Sequence variants of a minibinder against a Rhodospirillales aldolase

The target is an aldolase from Rhodospirillales.

Target sequence: MTTFDDREKAFEAKYRLDQDMDFKTLMRRDKLVGLWAAELMGLTGDAANAYALTVIEAAIDTPDQDIADKVANDLAARNVAVSAADVRTQAALLLDTARAQLNEELSR

Starting binder sequence: PAEIVKRLTKIYMPVIPPDPDDSEEVFNKAGSLVKKLMKKMFPDFDVMKPVDEAFEELRKERNQ

Modelled complex:
Amino acid sequence: MTTFDDREKAFEAKYRLDQDMDFKTLMRRDKLVGLWAAELMGLTGDAANAYALTVIEAAIDTPDQDIADKVANDLAARNVAVSAADVRTQAALLLDTARAQLNEELSR
Amino acid sequence: PAEIVKRLTKIYMPVIPPDPDDSEEVFNKAGSLVKKLMKKMFPDFDVMKPVDEAFEELRKERNQ
């Protein structure tokens, strides 16, 4: 028999699975934001994908923080004049794209 | 819990997928992020073995 702590942790994991469409969508959005920013920085191929993963890593590390500040700082370091507010605007547009991509993947 | 961790790893790897076939570095980075996520979801369980098994199975599927 499991302890209450083990059962509670299993229940929390199942609850997160039941919410996973929203979580998957947010992770895909953050990947798309990273790819968009990578293009502005002139990164291609592996470098673009590697950059997008750093955005996802920041989201995992600090889920209570917006990744827009990280992305804007990275863009500024490469002389791309895009504010955190501009990144947030782009992220909002990419959320719709992320949802559409995941819905298409689930349909077949 | 080992089977659950393995299944979740296979669910989340496609969400953070490396698109380039030859990009070992990108695949490894995506895998490390999924490990980090599994450790957060199962802090009292050693997730390394079932995660590594899921990665091996995903590598086989990519090569088919």

All structures and binding outcomes described here come from computation, not from experiment.

1. With the starting design as the baseline, D19W+L33K sharply lowers predicted affinity for the target. Binder L33, on helix 2, lies against target L53, I56 and E57, while loop residue D19 has no stable partner. The variant cannot be placed reliably on the target. A charge beside two aliphatic side chains is a plausible cause, although the swaps are not tested separately.

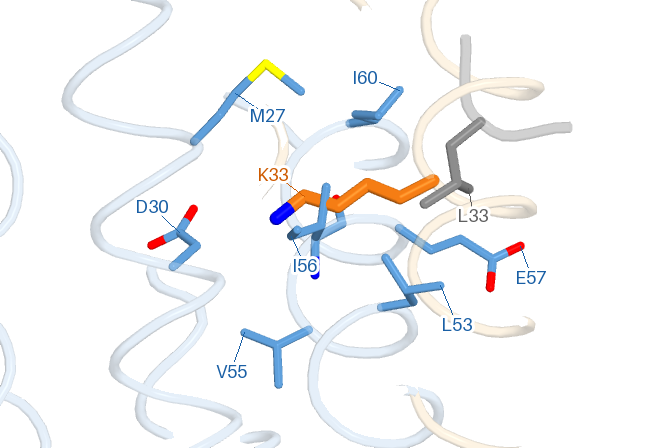
L33K overlaid on the earlier pose near target L53, I56 and E57, with the old side chain gray, the new one orange and target residues blue. These views use one predicted model apiece and draw its polar contacts as dashes; some don't hold up in repeat predictions, and the text doesn't count them.

2. With P20R+V26R, predicted binding weakens greatly. Binder V26, on helix 2, rests against target D46 and N49, and loop residue P20 makes no lasting contact. Arginine could in principle pair with target D46, but no dependable binding mode emerges. Its long side chain may not fit where the compact valine sits.

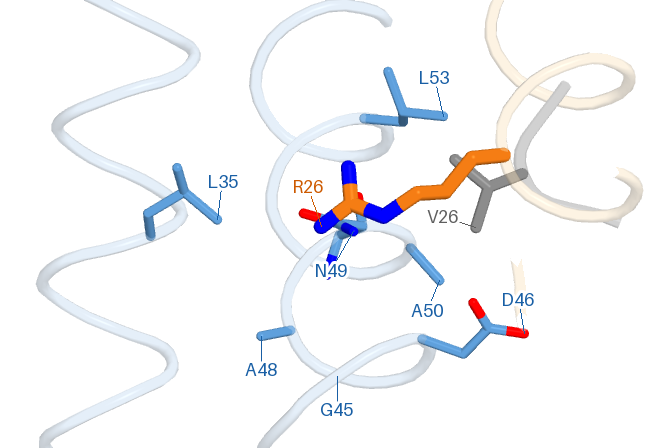
V26R overlaid on the earlier pose, with target D46, N49, A50 and L53.

3. With L8M+L33Y, the design likely ranks far below the running best as a binder. Both swaps replace interface leucines: L8 on helix 1 meets target L17, and L33 covers target L53 and I56. The new complex is too uncertain to assign contacts. Methionine is the more conservative replacement, so suspicion falls on the bulky tyrosine ring.

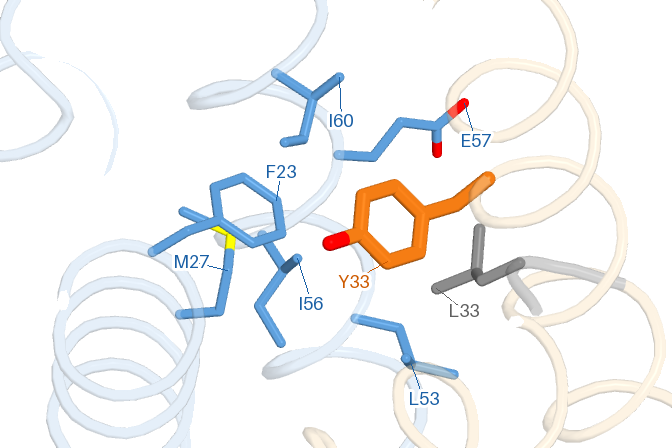
L33Y with target L53, I56, E57 and I60.

4. Relative to the running best, S23Q+K40R lowers modelled affinity by a wide margin. Binder loop residue S23 hydrogen-bonds to target D46, while K40 on helix 2 lies along target I60 and bonds to its backbone. The variant has no trustworthy placement. Since polarity and charge are preserved, side-chain size or shape may matter at one or both sites.

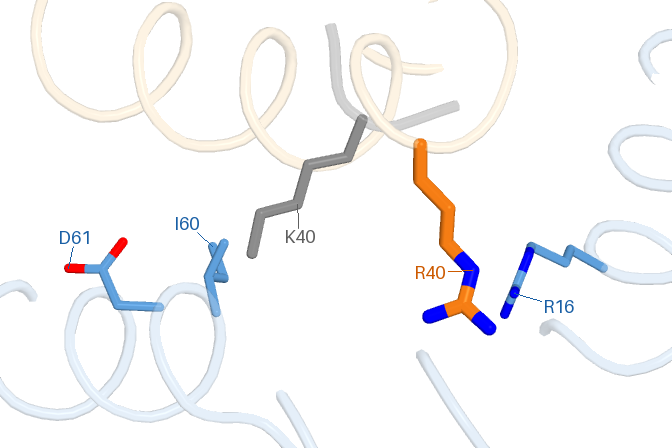
K40R overlaid on the earlier pose, with target R16, I60 and D61.

5. With I16W+L33H, binding is expected to weaken severely. Binder I16, on helix 1, contacts target M27 and I56, sharing the latter with binder L33. Two aliphatic side chains on the same hydrophobic surface become rigid rings, and the model no longer settles on an arrangement. Crowding or the polarity of histidine could be responsible.

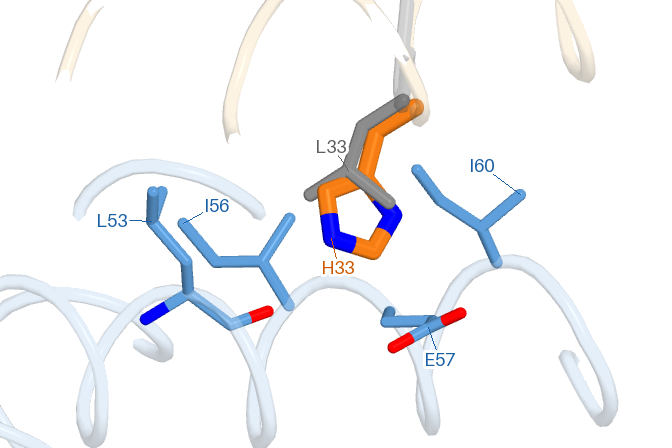
L33H overlaid on the earlier pose, with target L53, I56, E57 and I60.

6. With I11E+P17N, the design likely ranks far above the running best as a binder, and both swaps are carried forward. On helix 1, I11 makes only nonpolar contact with target K24, whereas E11 forms a salt bridge with it, despite the nearby negative charge of target D20. Loop residue 17 just grazes target K31 before and after, and the backbone of binder P14 gains a hydrogen bond to target R28. The salt bridge is an attractive explanation, but removing a proline may also let the backbone adjust.

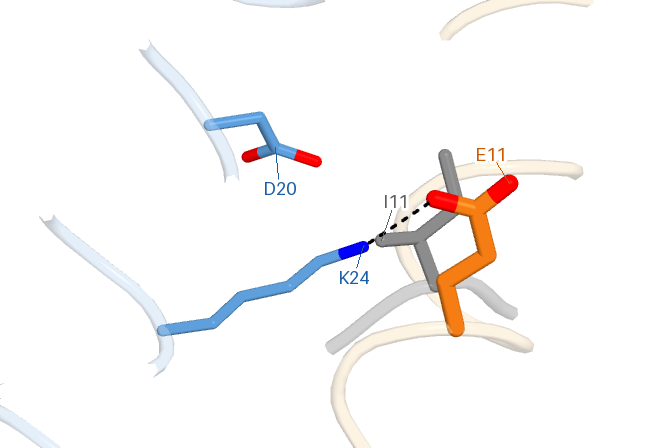
I11E with target D20 and K24.

7. Against the new running best, K29Y+F55I raises predicted affinity, and both swaps are kept. On helix 2, K29 touches target L53 and forms a salt bridge with E57. Y29 trades that bridge for a hydrogen bond and spreads its ring across target L53, T54 and E57. Binder P18 also gains contact with target K31, while binder V15 loses target L102. Position 55, on helix 3, has no stable target contact either way, so the tyrosine probably contributes more.

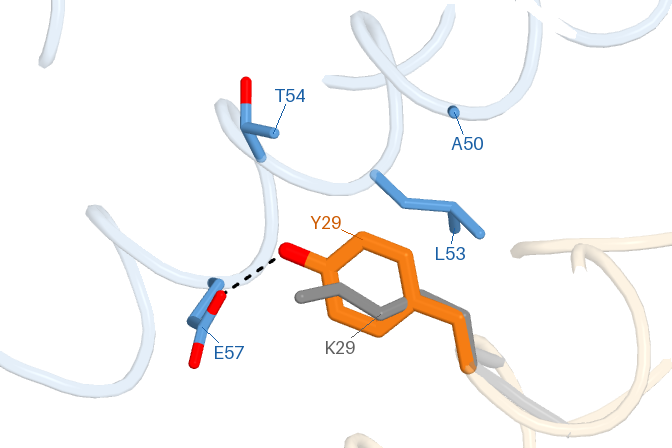
K29Y with target A50, L53, T54 and E57.

8. With Y12D+Y29F, computed binding weakens greatly. Binder Y12, on helix 1, covers target F23, K24 and M27, and the short, charged aspartate holds none of these contacts. F29 keeps the packing of Y29 but cannot hydrogen-bond to target E57. The binder shifts, and its P14 and V15 lose their backbone bonds to target R28. Loss of the ring at 12 seems the larger disturbance, though the missing hydroxyl may add to it.

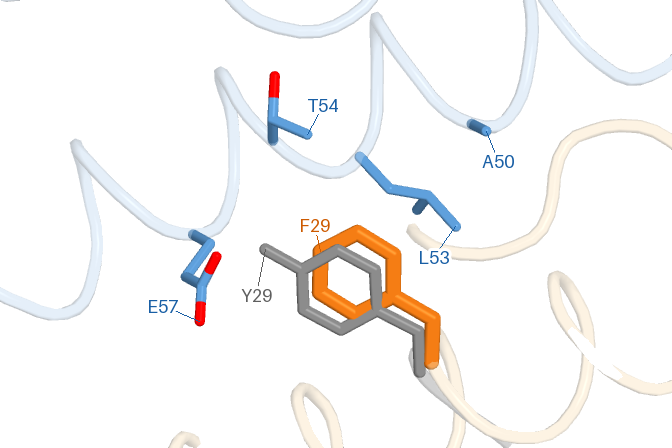
Y29F with target A50, L53, T54 and E57, the old binder overlaid on the new pose.

9. With L33Q+K40G, the design likely falls far below the running best as a binder. Glutamine brings a polar amide to the site facing target L53 and I56. Glycine removes the side chain that engages target I60 and may destabilize helix 2. Either could explain why the variant finds no convincing position on the target.

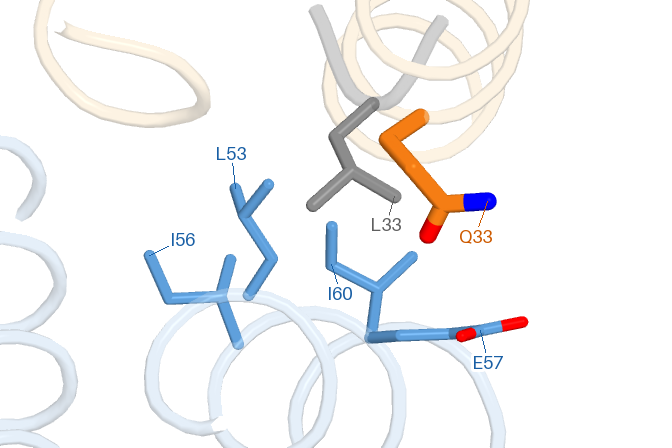
L33Q with target L53, I56, E57 and I60.

10. P14V+L33V keeps predicted affinity at about baseline, and the running best is unchanged. The shorter V33 retains target E57 but no longer reaches L53 or I56. On helix 1, V14 only brushes target R28, without the backbone bond of P14. New contacts may compensate: binder Y12 hydrogen-bonds to target D20, binder V15 meets target M27, and binder K40 bonds to the backbone of target D61. A smaller aliphatic residue thus appears tolerable at 33, at least in this pairing.

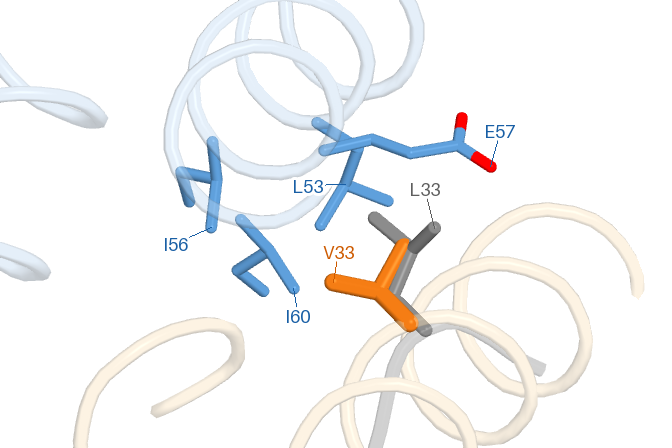
L33V with target L53, I56, E57 and I60.

11. With N17E+A30F, modelled binding weakens. E17 gains a backbone hydrogen bond to target K31, but binder I16 loses its own bond to that residue and its contact with target L53. Binder P18 moves from target K31 to N49. On helix 2, F30 touches only target L53, as alanine does, so the ring may displace its neighbors without adding a partner.

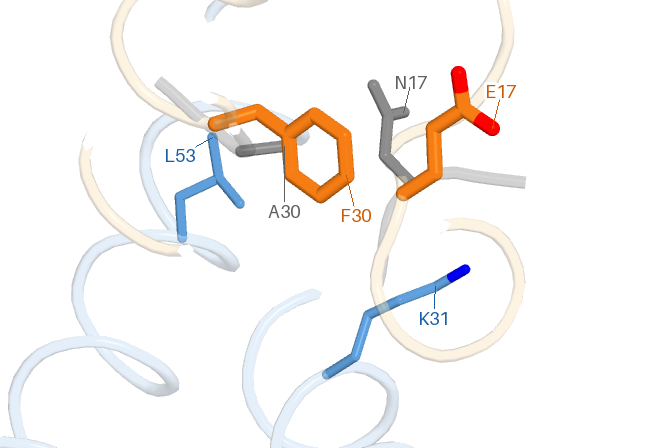
A30F and N17E with target K31 and L53.

12. With Y29N+L37I, the design likely ranks below the running best as a binder. N29 scarcely reaches target L53 and gives up the contacts of tyrosine with target T54 and E57. Further along helix 2, I37 keeps target F23 but exchanges M27 for I60. Binder I16 and A30 also lose target L53. Thinner coverage of this leucine may outweigh the contacts gained by binder K36 and M41.

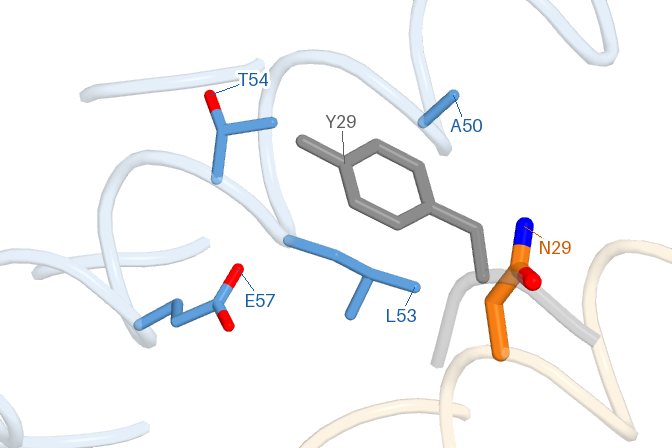
Y29N with target A50, L53, T54 and E57.

13. Compared with the running best, V15Y+S23K sharply lowers expected affinity. On helix 1, Y15 keeps contact with target K24 and R28 and adds L102, but the backbone bonds from binder positions 14 and 15 to target R28 disappear. K23 stays on target D46 through packing and a backbone hydrogen bond. Binder V26 loses target N49, and binder Y29 loses target T54. The large ring may push helix 1 out of its bonding position.

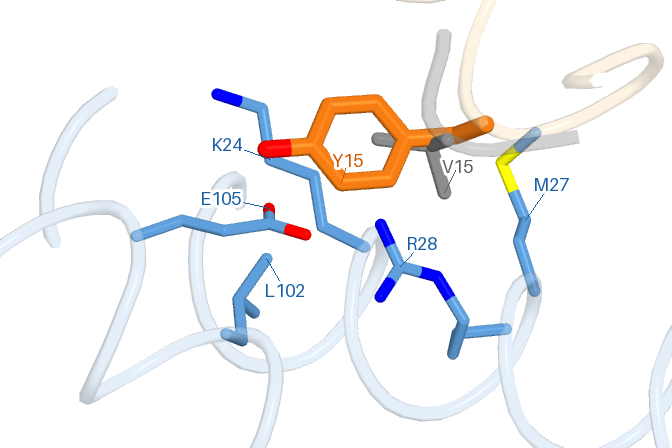
V15Y with target K24, M27, R28 and L102.

14. With N17E+L33H, predicted binding weakens drastically. Binder N17 is marginal to the interface near target K31, whereas L33 sits on target L53, I56 and E57. No reliable complex results. Because N17E still allows a defined complex in variant 11, the polar ring at 33 is the likelier cause.

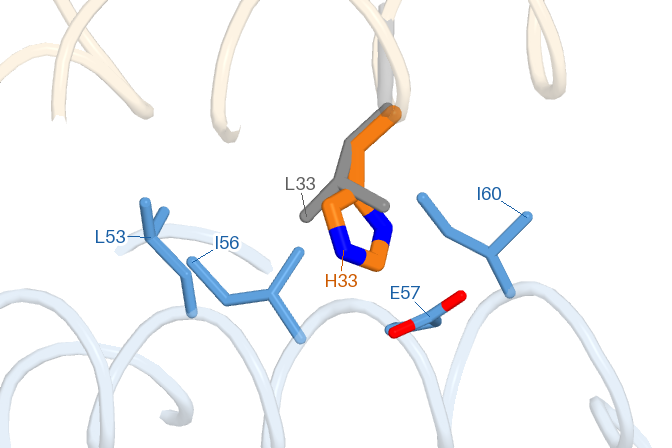
L33H overlaid on the earlier pose, beside target L53, I56, E57 and I60.

15. With P14Y+I16W, the design likely ranks below the running best as a binder. Y14 touches and hydrogen-bonds to target E105 but loses the backbone bond to target R28. W16 keeps target M27, I56 and K31, adds a bond to the M27 backbone, and reaches I60 instead of L53. Binder P18 loses target K31. The new contacts apparently fail to repay those lost, though they do not clearly account for the result.

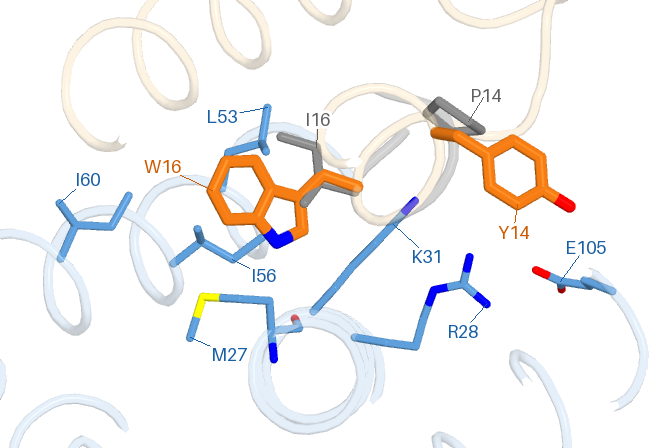
I16W and P14Y with target M27, R28, K31, L53, I56, I60 and E105.

16. With the running best as the baseline, D22T+S23K raises predicted affinity, and both loop swaps are carried forward. D22 hydrogen-bonds to target N49, whereas T22 only skims target D46 and N49. K23 lies against target D46 and replaces the hydrogen bond of serine with a backbone one. Binder P18 moves from target K31 to R28, and binder M41 gains target F23. No salt bridge forms in the loop, but a more positive charge there plausibly suits the acidic target D46. The result also points to V15Y as the likelier liability in variant 13.

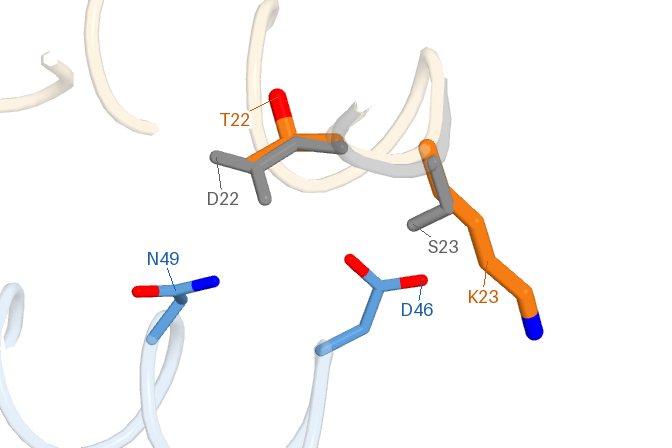
D22T and S23K with target D46 and N49.

17. With L37K+P43M, binding is predicted to weaken greatly. Binder L37 sits against target F23 and M27, while loop residue P43 has no consistent partner. The variant cannot be positioned with any certainty, probably because lysine would bury a charge against two hydrophobic side chains.

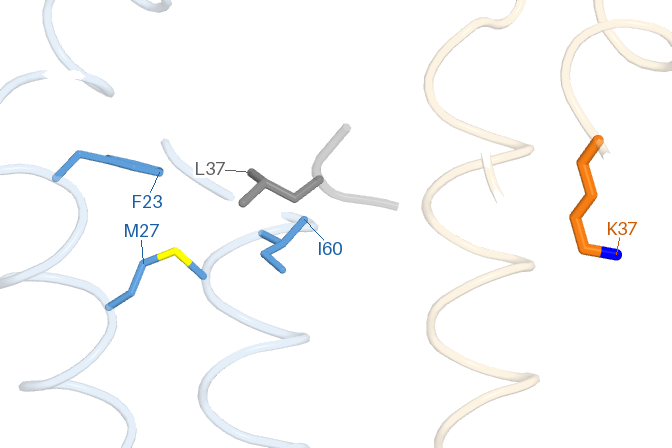
L37K overlaid on the earlier pose, with target F23, M27 and I60.

The best design overall is variant 16, which carries I11E+P17N+D22T+S23K+K29Y+F55I. Its interface is modelled with confidence, and it is predicted to bind far better than the starting design.

Final binder sequence: PAEIVKRLTKEYMPVINPDPDTKEEVFNYAGSLVKKLMKKMFPDFDVMKPVDEAIEELRKERNQ

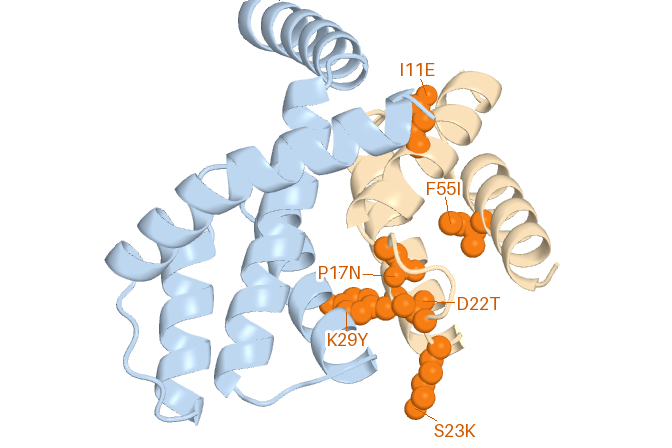
The final complex, with the target pale blue, the binder pale orange and the side chains that differ from the start as orange spheres.

The predictions favor a binder that covers the hydrophobic surface formed by target F23, M27, L53 and I56. Binder Y12, I16, L33 and L37 carry this core, with an aromatic ring preferred at 12 and aliphatic side chains at the others. Tyrosine suits binder position 29, where it both covers target L53 and hydrogen-bonds to E57. Compact residues are favored at binder positions 15, 26 and 30.

Around the core, the predictions favor complementary charge: binder E11 against target K24, binder K36 and K40 near target E57, I60 and D61, and a more positive loop at 22 and 23 beside target D46. They also favor keeping the backbone bonds from binder residues 14 to 16 to target R28 and K31.

Because every swap is tested in a pair, what to avoid at any single position remains an inference. The predictions disfavor charged, polar or aromatic residues at binder position 33, a charge at 12 or 37, a short polar residue at 29, and added bulk at 15, 16, 26 or 30, even where the larger side chain makes new contacts.